Q: The target is the transcriptional regulator MraZ from Succinivibrionaceae: MRSSLLLCGTSEIALDDKGRLAVPARYREILKDECCGECVITRSLFDPCLWLYPKTEWEIAAAALSSLPSLTDELCRSLQRLLLGSAVYVKMDGQSRILLPQELRSAGSISKKAVLIGMQNKFELWSEEILQQQRSRDIQMIADERATLLSHPELKNLKL

The starting binder is a nanobody, numbered sequentially along its chain: EVQVVESGGGLVQPGGSLRLSCAASGFSFEDFIIVVGWYRQAPGNQHERVAIIAHEGLTIYPDSVKGRFTISRDNAKNTGYLQMNSLKSEDTAVYYCAAWHFLKGHLRYWGQGTQVTVSS

Co-folded model of the target and the binder:
């Protein structure tokens, strides 16, 4: 059995004056079924964006993060501080909106518009401008690394 | 080369017990980053998360099995376990083991499943 949670696709979203964003309609029932509309927003470890997890997926990541030897390993402690320390619990309201807290809006460079990208078990939430820059880099990397793509240990058996 | 193989399923009467095993190869359960989980799917139903265990024994259970099921892992043997007690007919399903790196939750490695049937 493969994972049943498959979040994909890109949606441009506007934030209202209070910093709420409307969850795109195609995800609303999935999030209600998966996690009763409860989500967690935090900073990405890898990219200049935010991560938005269904709470059930976040619980798994949080349990694993709590298992790291952070008392004796500075990198593990930094991962906990960044990922756990930035996490904010949010819930879809009656109009299927979630509040993006000010600190996280600043961290993601998000003001009035954002782009939500489904990434299987979570979402990425981007500033529109920064995402456009990232997409250009992604396209160029794939174009420049064509031979690496075919020989990459995790990608060598990929069939498209 | 990562493989996950379940075993231990079968037919059991209501109130009985079963212990499922999940043998992994191609990566090490001794790595702190590895999460092990059990999921189930009955015919006509959506899949359900049954139990999750992190390296240090932190566990997650839904209310439907809490108190009856216990997940564990033997990291040295690269094996996870699901002890299922006080089984009910609604526990009938195919049970799947999964293992994955906690930051790569989108790349879970699944077994082929083992059938558990609870019937009088």
């Amino acid at each position: 059995m493969r994972s049943s949670l498959l979040l994909c696709g890109t949606s441009e979203i506007a934030l209202d004056d209070k910093g709420r964003l409307a969850v795109p309609a195609r995800y609303r029932e999935i999030l209600k079924d998966e996690c009763c509309g409860e989500c967690v927003i935090t900073r990405s470890l890898f990219d200049p964006c935010l991560w938005l997890y269904p709470k059930t997926e976040w619980e798994i990541a949080a349990a694993a993060l709590s298992s790291l030897p952070s008392l004796t390993d500075e990198l593990c402690r930094s991962l906990q501080r960044l990922l756990l320390g930035s996490a904010v619990y949010v819930k879809m309201d009656g109009q299927s909106r979630i509040l993006l807290p000010q600190e996280l809006r600043s961290a993601g460079s998000i003001s009035k518009k954002a782009v939500l990208i489904g990434m299987q078990n979570k979402f990425e939430l981007w500033s529109e401008e920064i995402l456009q820059q990232q997409r250009s880099r992604d396209i160029q990397m794939i174009a420049d690394e064509r031979a690496t793509l075919l020989s990459h240990p995790e990608l060598k058996n990929l069939k498209l | 080369e990562v493989q996950v193989v379940e075993s231990g399923g079968g037919l059991v009467q209501p109130g009985g017990s079963l212990r499922l095993s999940c043998a992994a190869s191609g990566f090490s359960f001794e790595d702190f980053i590895i999460v092990v989980g059990w999921y189930r799917q009955a015919p006509g139903n959506q899949h359900e998360r049954v139990a999750i265990i992190a390296h240090e024994g932190l566990t997650i259970y839904p209310d439907s099995v809490k108190g009856r099921f216990t997940i564990s892992r033997d990291n040295a043997k690269n094996t996870g376990y699901l002890q299922m007690n006080s089984l009910k007919s609604e526990d009938t399903a195919v049970y799947y083991c999964a293992a994955w790196h906690f930051l790569k939750g989108h790349l879970r490695y699944w077994g082929q499943g083992t059938q558990v049937t609870v019937s009088s």

A: All structures and binding effects here are computed predictions, not measurements.

Q: Does I60R/R108S in the binder sacrifice binding strength?

A: No, predicted strength is preserved. Binder I60, in CDR2, rests against target E59 and I60, and arginine keeps only the E59 contact. In CDR3, serine gives up the salt bridge from R108 to target E57. Other contacts shift, with binder V35 gaining target A63 and A64 while binder F102 loses target L65, so gains and losses may cancel. The starting design remains the current lead.

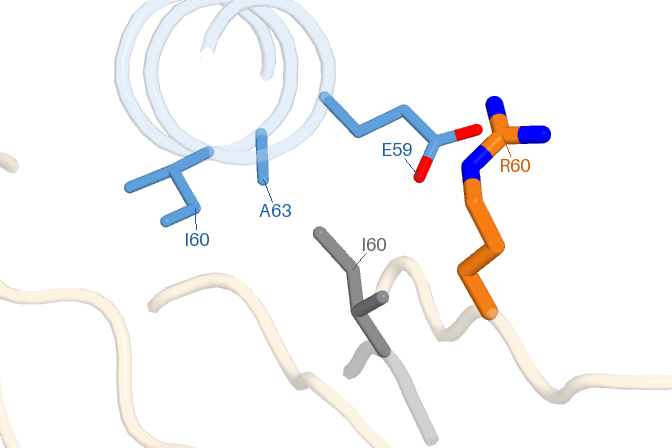
Binder I60R beside target E59, I60 and A63, with the old side chain gray, the new one orange and target residues blue. Dashes in these pictures mark polar contacts in a single prediction; a bond that most other predictions lack is treated as absent in the text.

Q: Does I52Y/R108Y give better affinity than the current lead has?

A: No, far poorer predicted affinity. In the lead, I52 of CDR2 lies against helical target residue I60, and binder R108 pairs with target E57. The variant cannot be placed reliably, so its contacts are unknown. Since the previous variant tolerates losing that salt bridge, tyrosine's bulk is a likelier cause, though either position could be responsible.

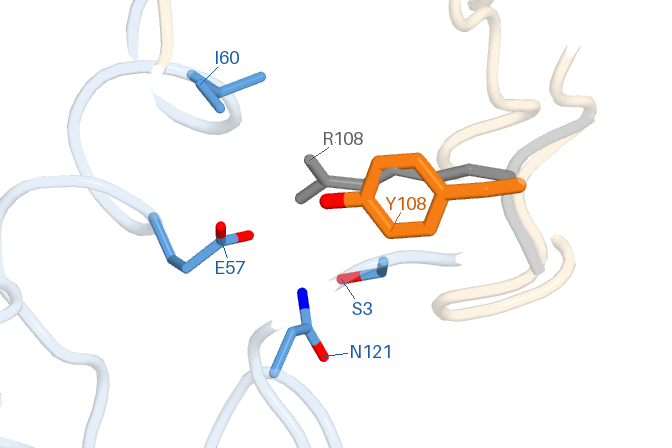
R108Y, overlaid on the lead's pose, with target S3, E57, I60 and N121.

Q: Would ordering I60Y/G105N give me a better binder than I have now?

A: No, a much worse one is expected. An aromatic ring replaces the isoleucine beside target E59 and I60, and CDR3 loses a glycine that only grazes target N121. No dependable binding geometry emerges. The ring may fit poorly, or the loop may need glycine's flexibility.

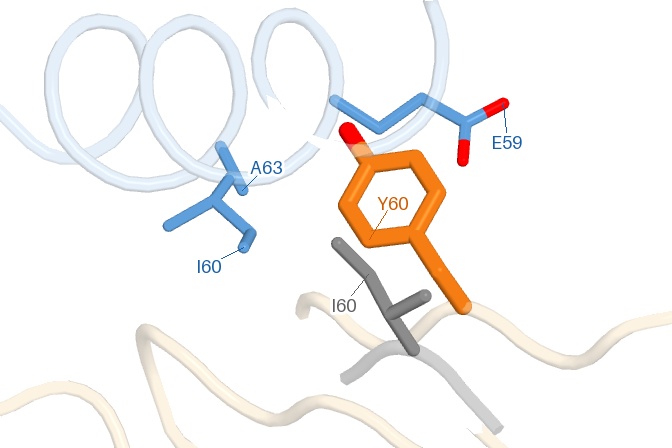
Binder I60Y with target E59, I60 and A63.

Q: Is the H55T/I60N variant predicted to be the better binder?

A: No, it is predicted to be far worse. Both substitutions are in CDR2, where H55 merely brushes target S67 and binder I60 sits against target E59 and I60. A short polar asparagine could weaken that packing, but the variant's placement is uncertain and H55T may contribute.

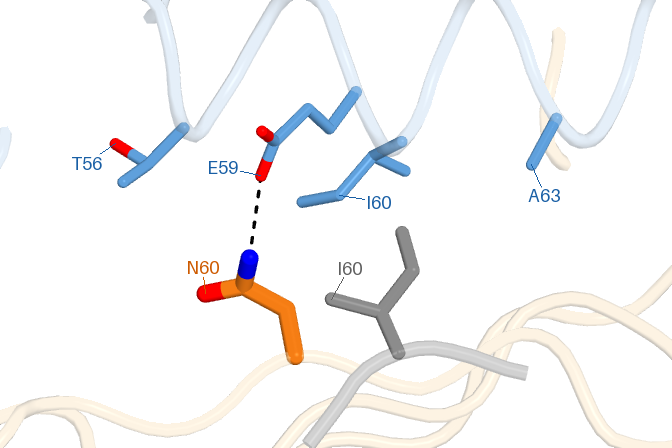
Binder I60N with target T56, E59, I60 and A63.

Q: Can you tell me whether F102N improves or worsens binding?

A: It greatly worsens predicted binding. In the lead, F102 of CDR3 nestles against target A64, L65 and L68, a nonpolar patch running from a helix into a loop. The variant has no trustworthy pose, but asparagine is presumably too small and polar to cover that patch.

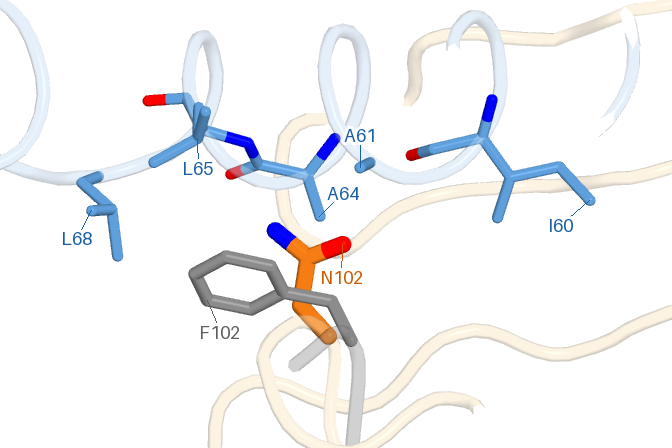
F102N, overlaid on the lead's pose, with target I60, A61, A64, L65 and L68.

Q: Does the binder substitution I60E sacrifice binding strength?

A: Yes, a great deal of predicted strength is lost. It puts a negative charge where isoleucine touches target E59 and I60. Repulsion from E59 would fit with arginine being tolerated here in I60R/R108S, although there is no reliable structure to confirm that.

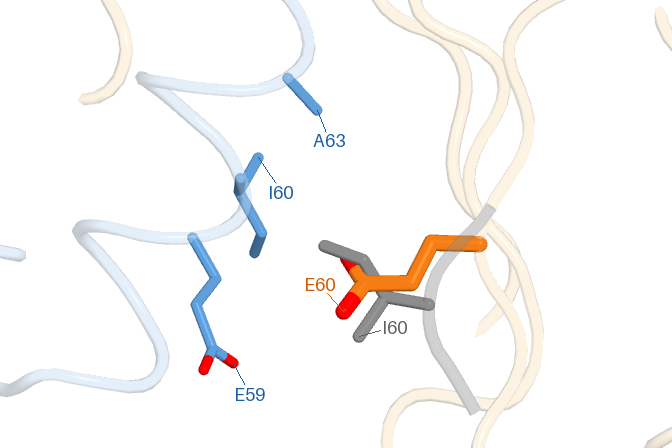
Binder I60E with target E59, I60 and A63.

Q: Does F32W/G105L give better affinity than the current lead has?

A: No, computed affinity is much poorer. F32, in CDR1, leans on target loop residue P69, while binder G105 lies at the edge of target N121. Both positions grow, so crowding is plausible at either, but the new contacts are unresolved.

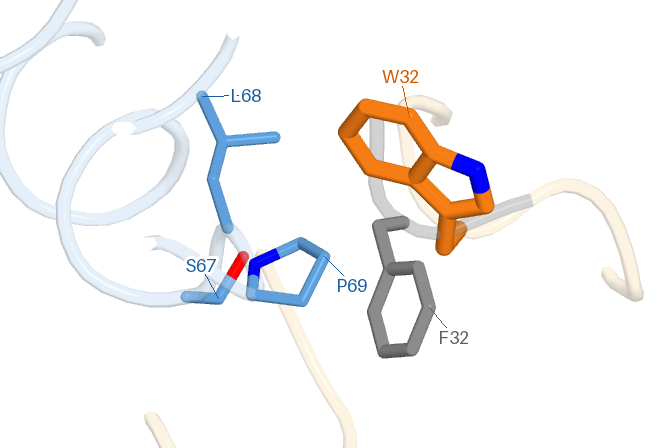
F32W with target S67, L68 and P69.

Q: Would ordering F102M get me a better binder?

A: No, a far worse one is predicted. Methionine is nonpolar, like the target A64, L65 and L68 that phenylalanine covers, yet the variant finds no convincing pose. Taken with F102N, this suggests that the patch needs the broad, rigid ring as well as hydrophobicity.

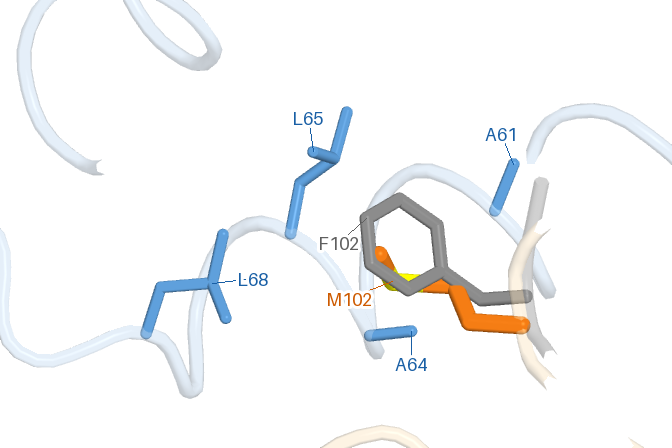
F102M with target A61, A64, L65 and L68.

Q: Is the F32L variant predicted to be the better binder?

A: No, it is predicted to be worse. Leucine removes the aromatic face that meets target P69, and where the variant would sit is unclear. Aromatic rings often stack well on proline, which may be what leucine cannot reproduce.

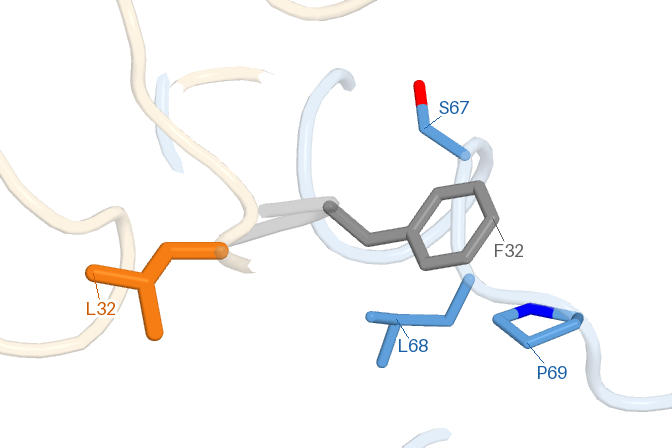
F32L, overlaid on the lead's pose, with target S67, L68 and P69.

Q: Does E56Y/G105Y improve or worsen binding?

A: It worsens modelled binding sharply. E56, in CDR2, touches target S67 and hydrogen-bonds to it through the binder backbone, while binder G105 skims target N121. Neither tyrosine can be placed with confidence. All three variants replacing G105 fare badly, hinting that glycine matters, but each carries a second substitution.

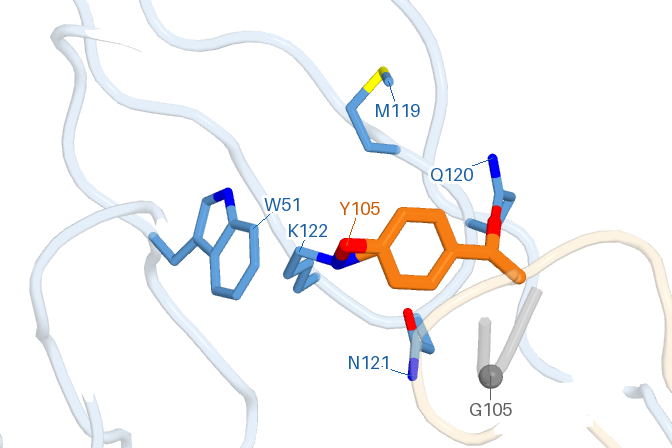
G105Y with target W51, M119, Q120, N121 and K122.

Q: Does L103I sacrifice binding strength?

A: Yes, predicted strength falls. L103, in CDR3, fits against target L45 and the strand residue W51, and the variant's contacts are uncertain. Isoleucine is the same size but branches closer to the backbone, so shape probably matters on this nonpolar surface.

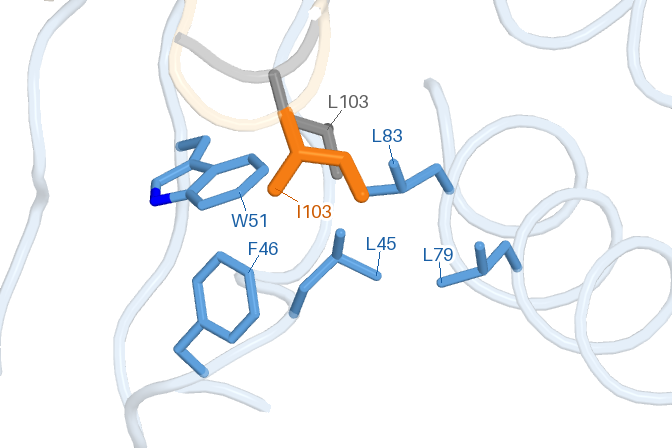
L103I with target L45, F46, W51, L79 and L83.

Q: Does F32Y/H106G give better affinity than the current lead has?

A: Yes, better predicted affinity, and it becomes the current lead. Tyrosine keeps an aromatic ring on target P69. In CDR3, H106 packs against target Q120 and makes a backbone hydrogen bond to it, whereas glycine only grazes target Q120 and N121. Binder W110 also loses target S3. These losses do not explain the gain, and neither substitution can be credited alone.

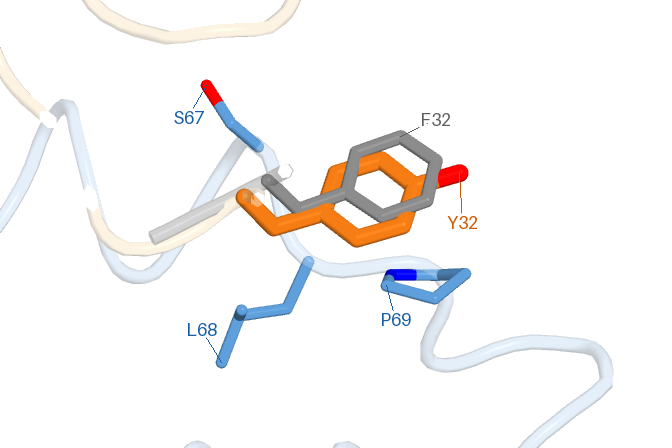
F32Y with target S67, L68 and P69.

Q: Would adding E56N give me a better binder than I have now?

A: Yes, a better one is expected. Asparagine keeps the packing and backbone hydrogen bond with target S67, and adds hydrogen bonds to target S66, its backbone and S67. The shorter, neutral amide can donate as well as accept, which seems to suit these serines. Binder H55 gains a backbone bond to target S67 too, although some packing is lost, including binder L103 on target L45. E56N is carried forward.

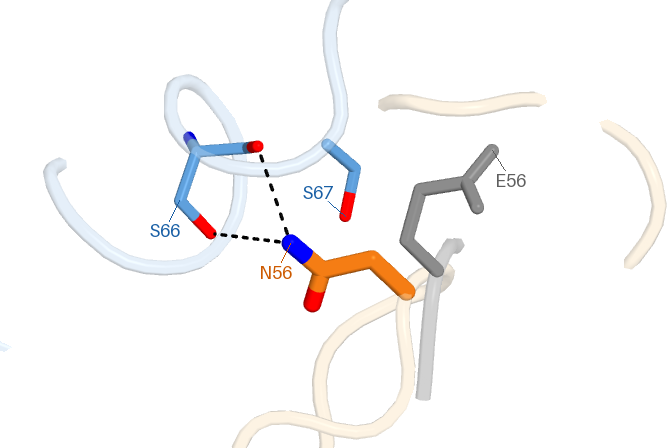
E56N with target S66 and S67.

Q: Is the F102I variant predicted to be the better binder?

A: No, it is predicted to be worse. In the current lead, F102 reaches target L45, A61, A64, L65 and L83. Isoleucine retains the alanines but loses the leucines, so it apparently cannot fill the pocket as the ring does. Phenylalanine stays.

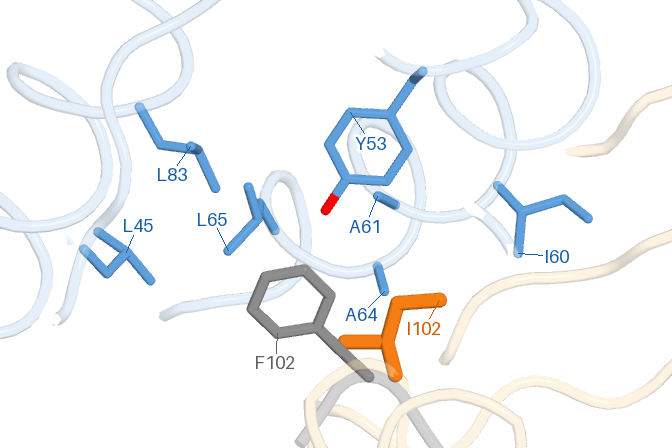
F102I with target L45, Y53, I60, A61, A64, L65 and L83.

Q: Can you tell me whether I33L/A54G improves or worsens binding?

A: It improves predicted binding, and both substitutions join the current lead. In CDR1, I33 hardly reaches target A64 and L68, while leucine settles against both. In CDR2, glycine gives up most of A54's contact with target A63. Binder Y32 gains target L68, binder K104 forms a salt bridge with target E154, and binder N56 loses a hydrogen bond to target S66. Better nonpolar packing may explain the gain, but the two substitutions' shares are unknown.

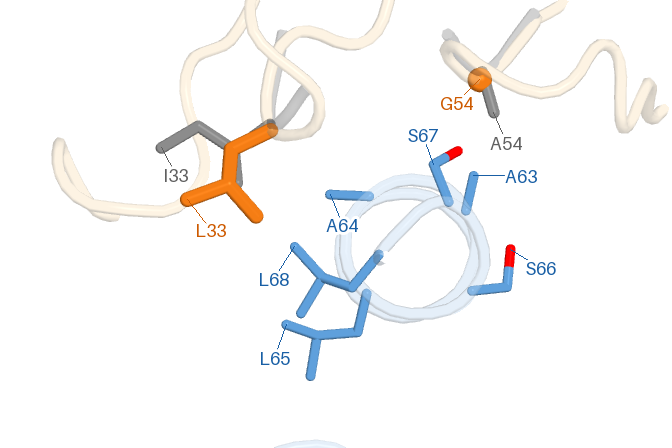
I33L/A54G with target residues A63 through L68.

Q: Does V35L sacrifice binding strength?

A: Yes, the predicted loss is large. V35, in CDR1, sits against target I60, A63 and A64 on the helix. Leucine keeps target I60 and A64 but loses A63, which binder L58 picks up. Binder I52 also comes off target E59 and I60, and binder Y32 off target L68. The longer side chain may be wedging its neighbours away from the target, so valine stays.

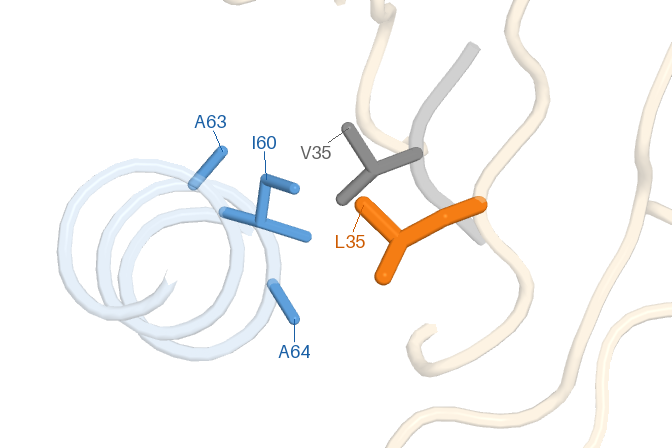
V35L with target I60, A63 and A64.

Q: Does W100A give better affinity than the current lead has?

A: Yes, better computed affinity, and it is carried forward. W100, in CDR3, presses on target I60, which alanine scarcely reaches, but binder F102 now also meets target W51. Removing the bulky indole may let the phenylalanine seat more fully in its pocket.

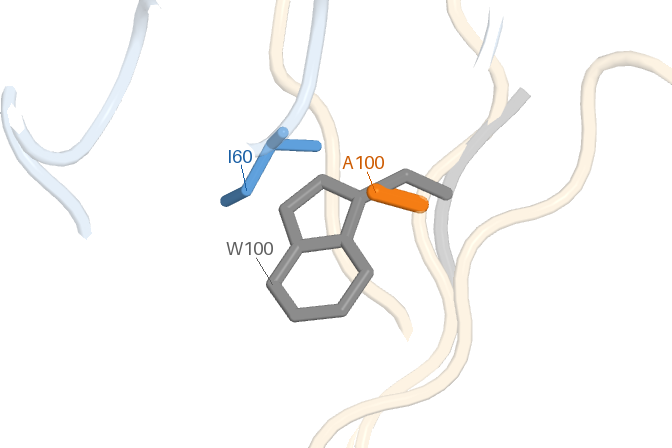
W100A with target I60.

Q: Which design ranks best overall?

A: The one carrying F32Y/I33L/A54G/E56N/W100A/H106G, which is predicted to bind far better than the start and has a confidently modelled interface. Its sequence is: EVQVVESGGGLVQPGGSLRLSCAASGFSFEDYLIVVGWYRQAPGNQHERVAIIGHNGLTIYPDSVKGRFTISRDNAKNTGYLQMNSLKSEDTAVYYCAAAHFLKGGLRYWGQGTQVTVSS

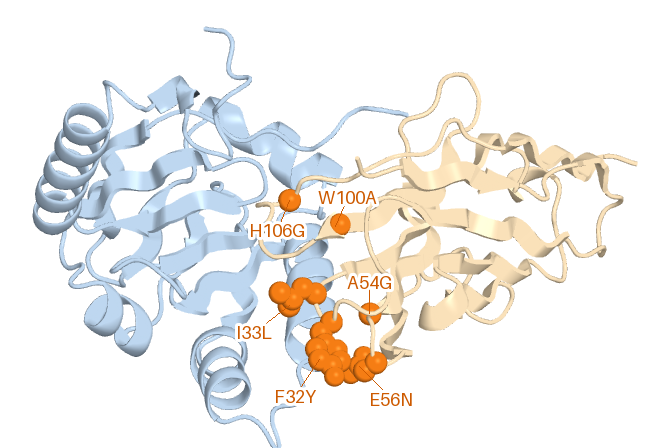
The whole final complex, with the target pale blue, the binder pale orange and side chains that differ from the start as orange spheres.

Q: What does this target want from a binder?

A: The predictions favor closely fitted nonpolar side chains along the target surface from I60 to P69. Binder F102 fills the pocket formed by target L45, W51, A61, A64, L65 and L83. Around it, the binder does best with a compact V35, leucine at 33 and an aromatic ring at 32, tyrosine in the best design, against target P69. Alanine is favored over tryptophan at 100, while the glycines at 54 and 106, like Y32 and L33, are supported only as parts of pairs.

For polar contacts, the predictions favor binder N56 beside target S66 and S67. The best design also pairs binder R49 with target E59 and binder R108 with target E57, though the latter may be dispensable, and its framework gathers around target M1.

They argue against asparagine, methionine or isoleucine at binder 102, leucine at 32 or 35, isoleucine at 103 and glutamate at 60. Replacing G105, or placing tyrosine at 52, 56, 60 or 108, also looks risky, although that evidence comes only from paired substitutions.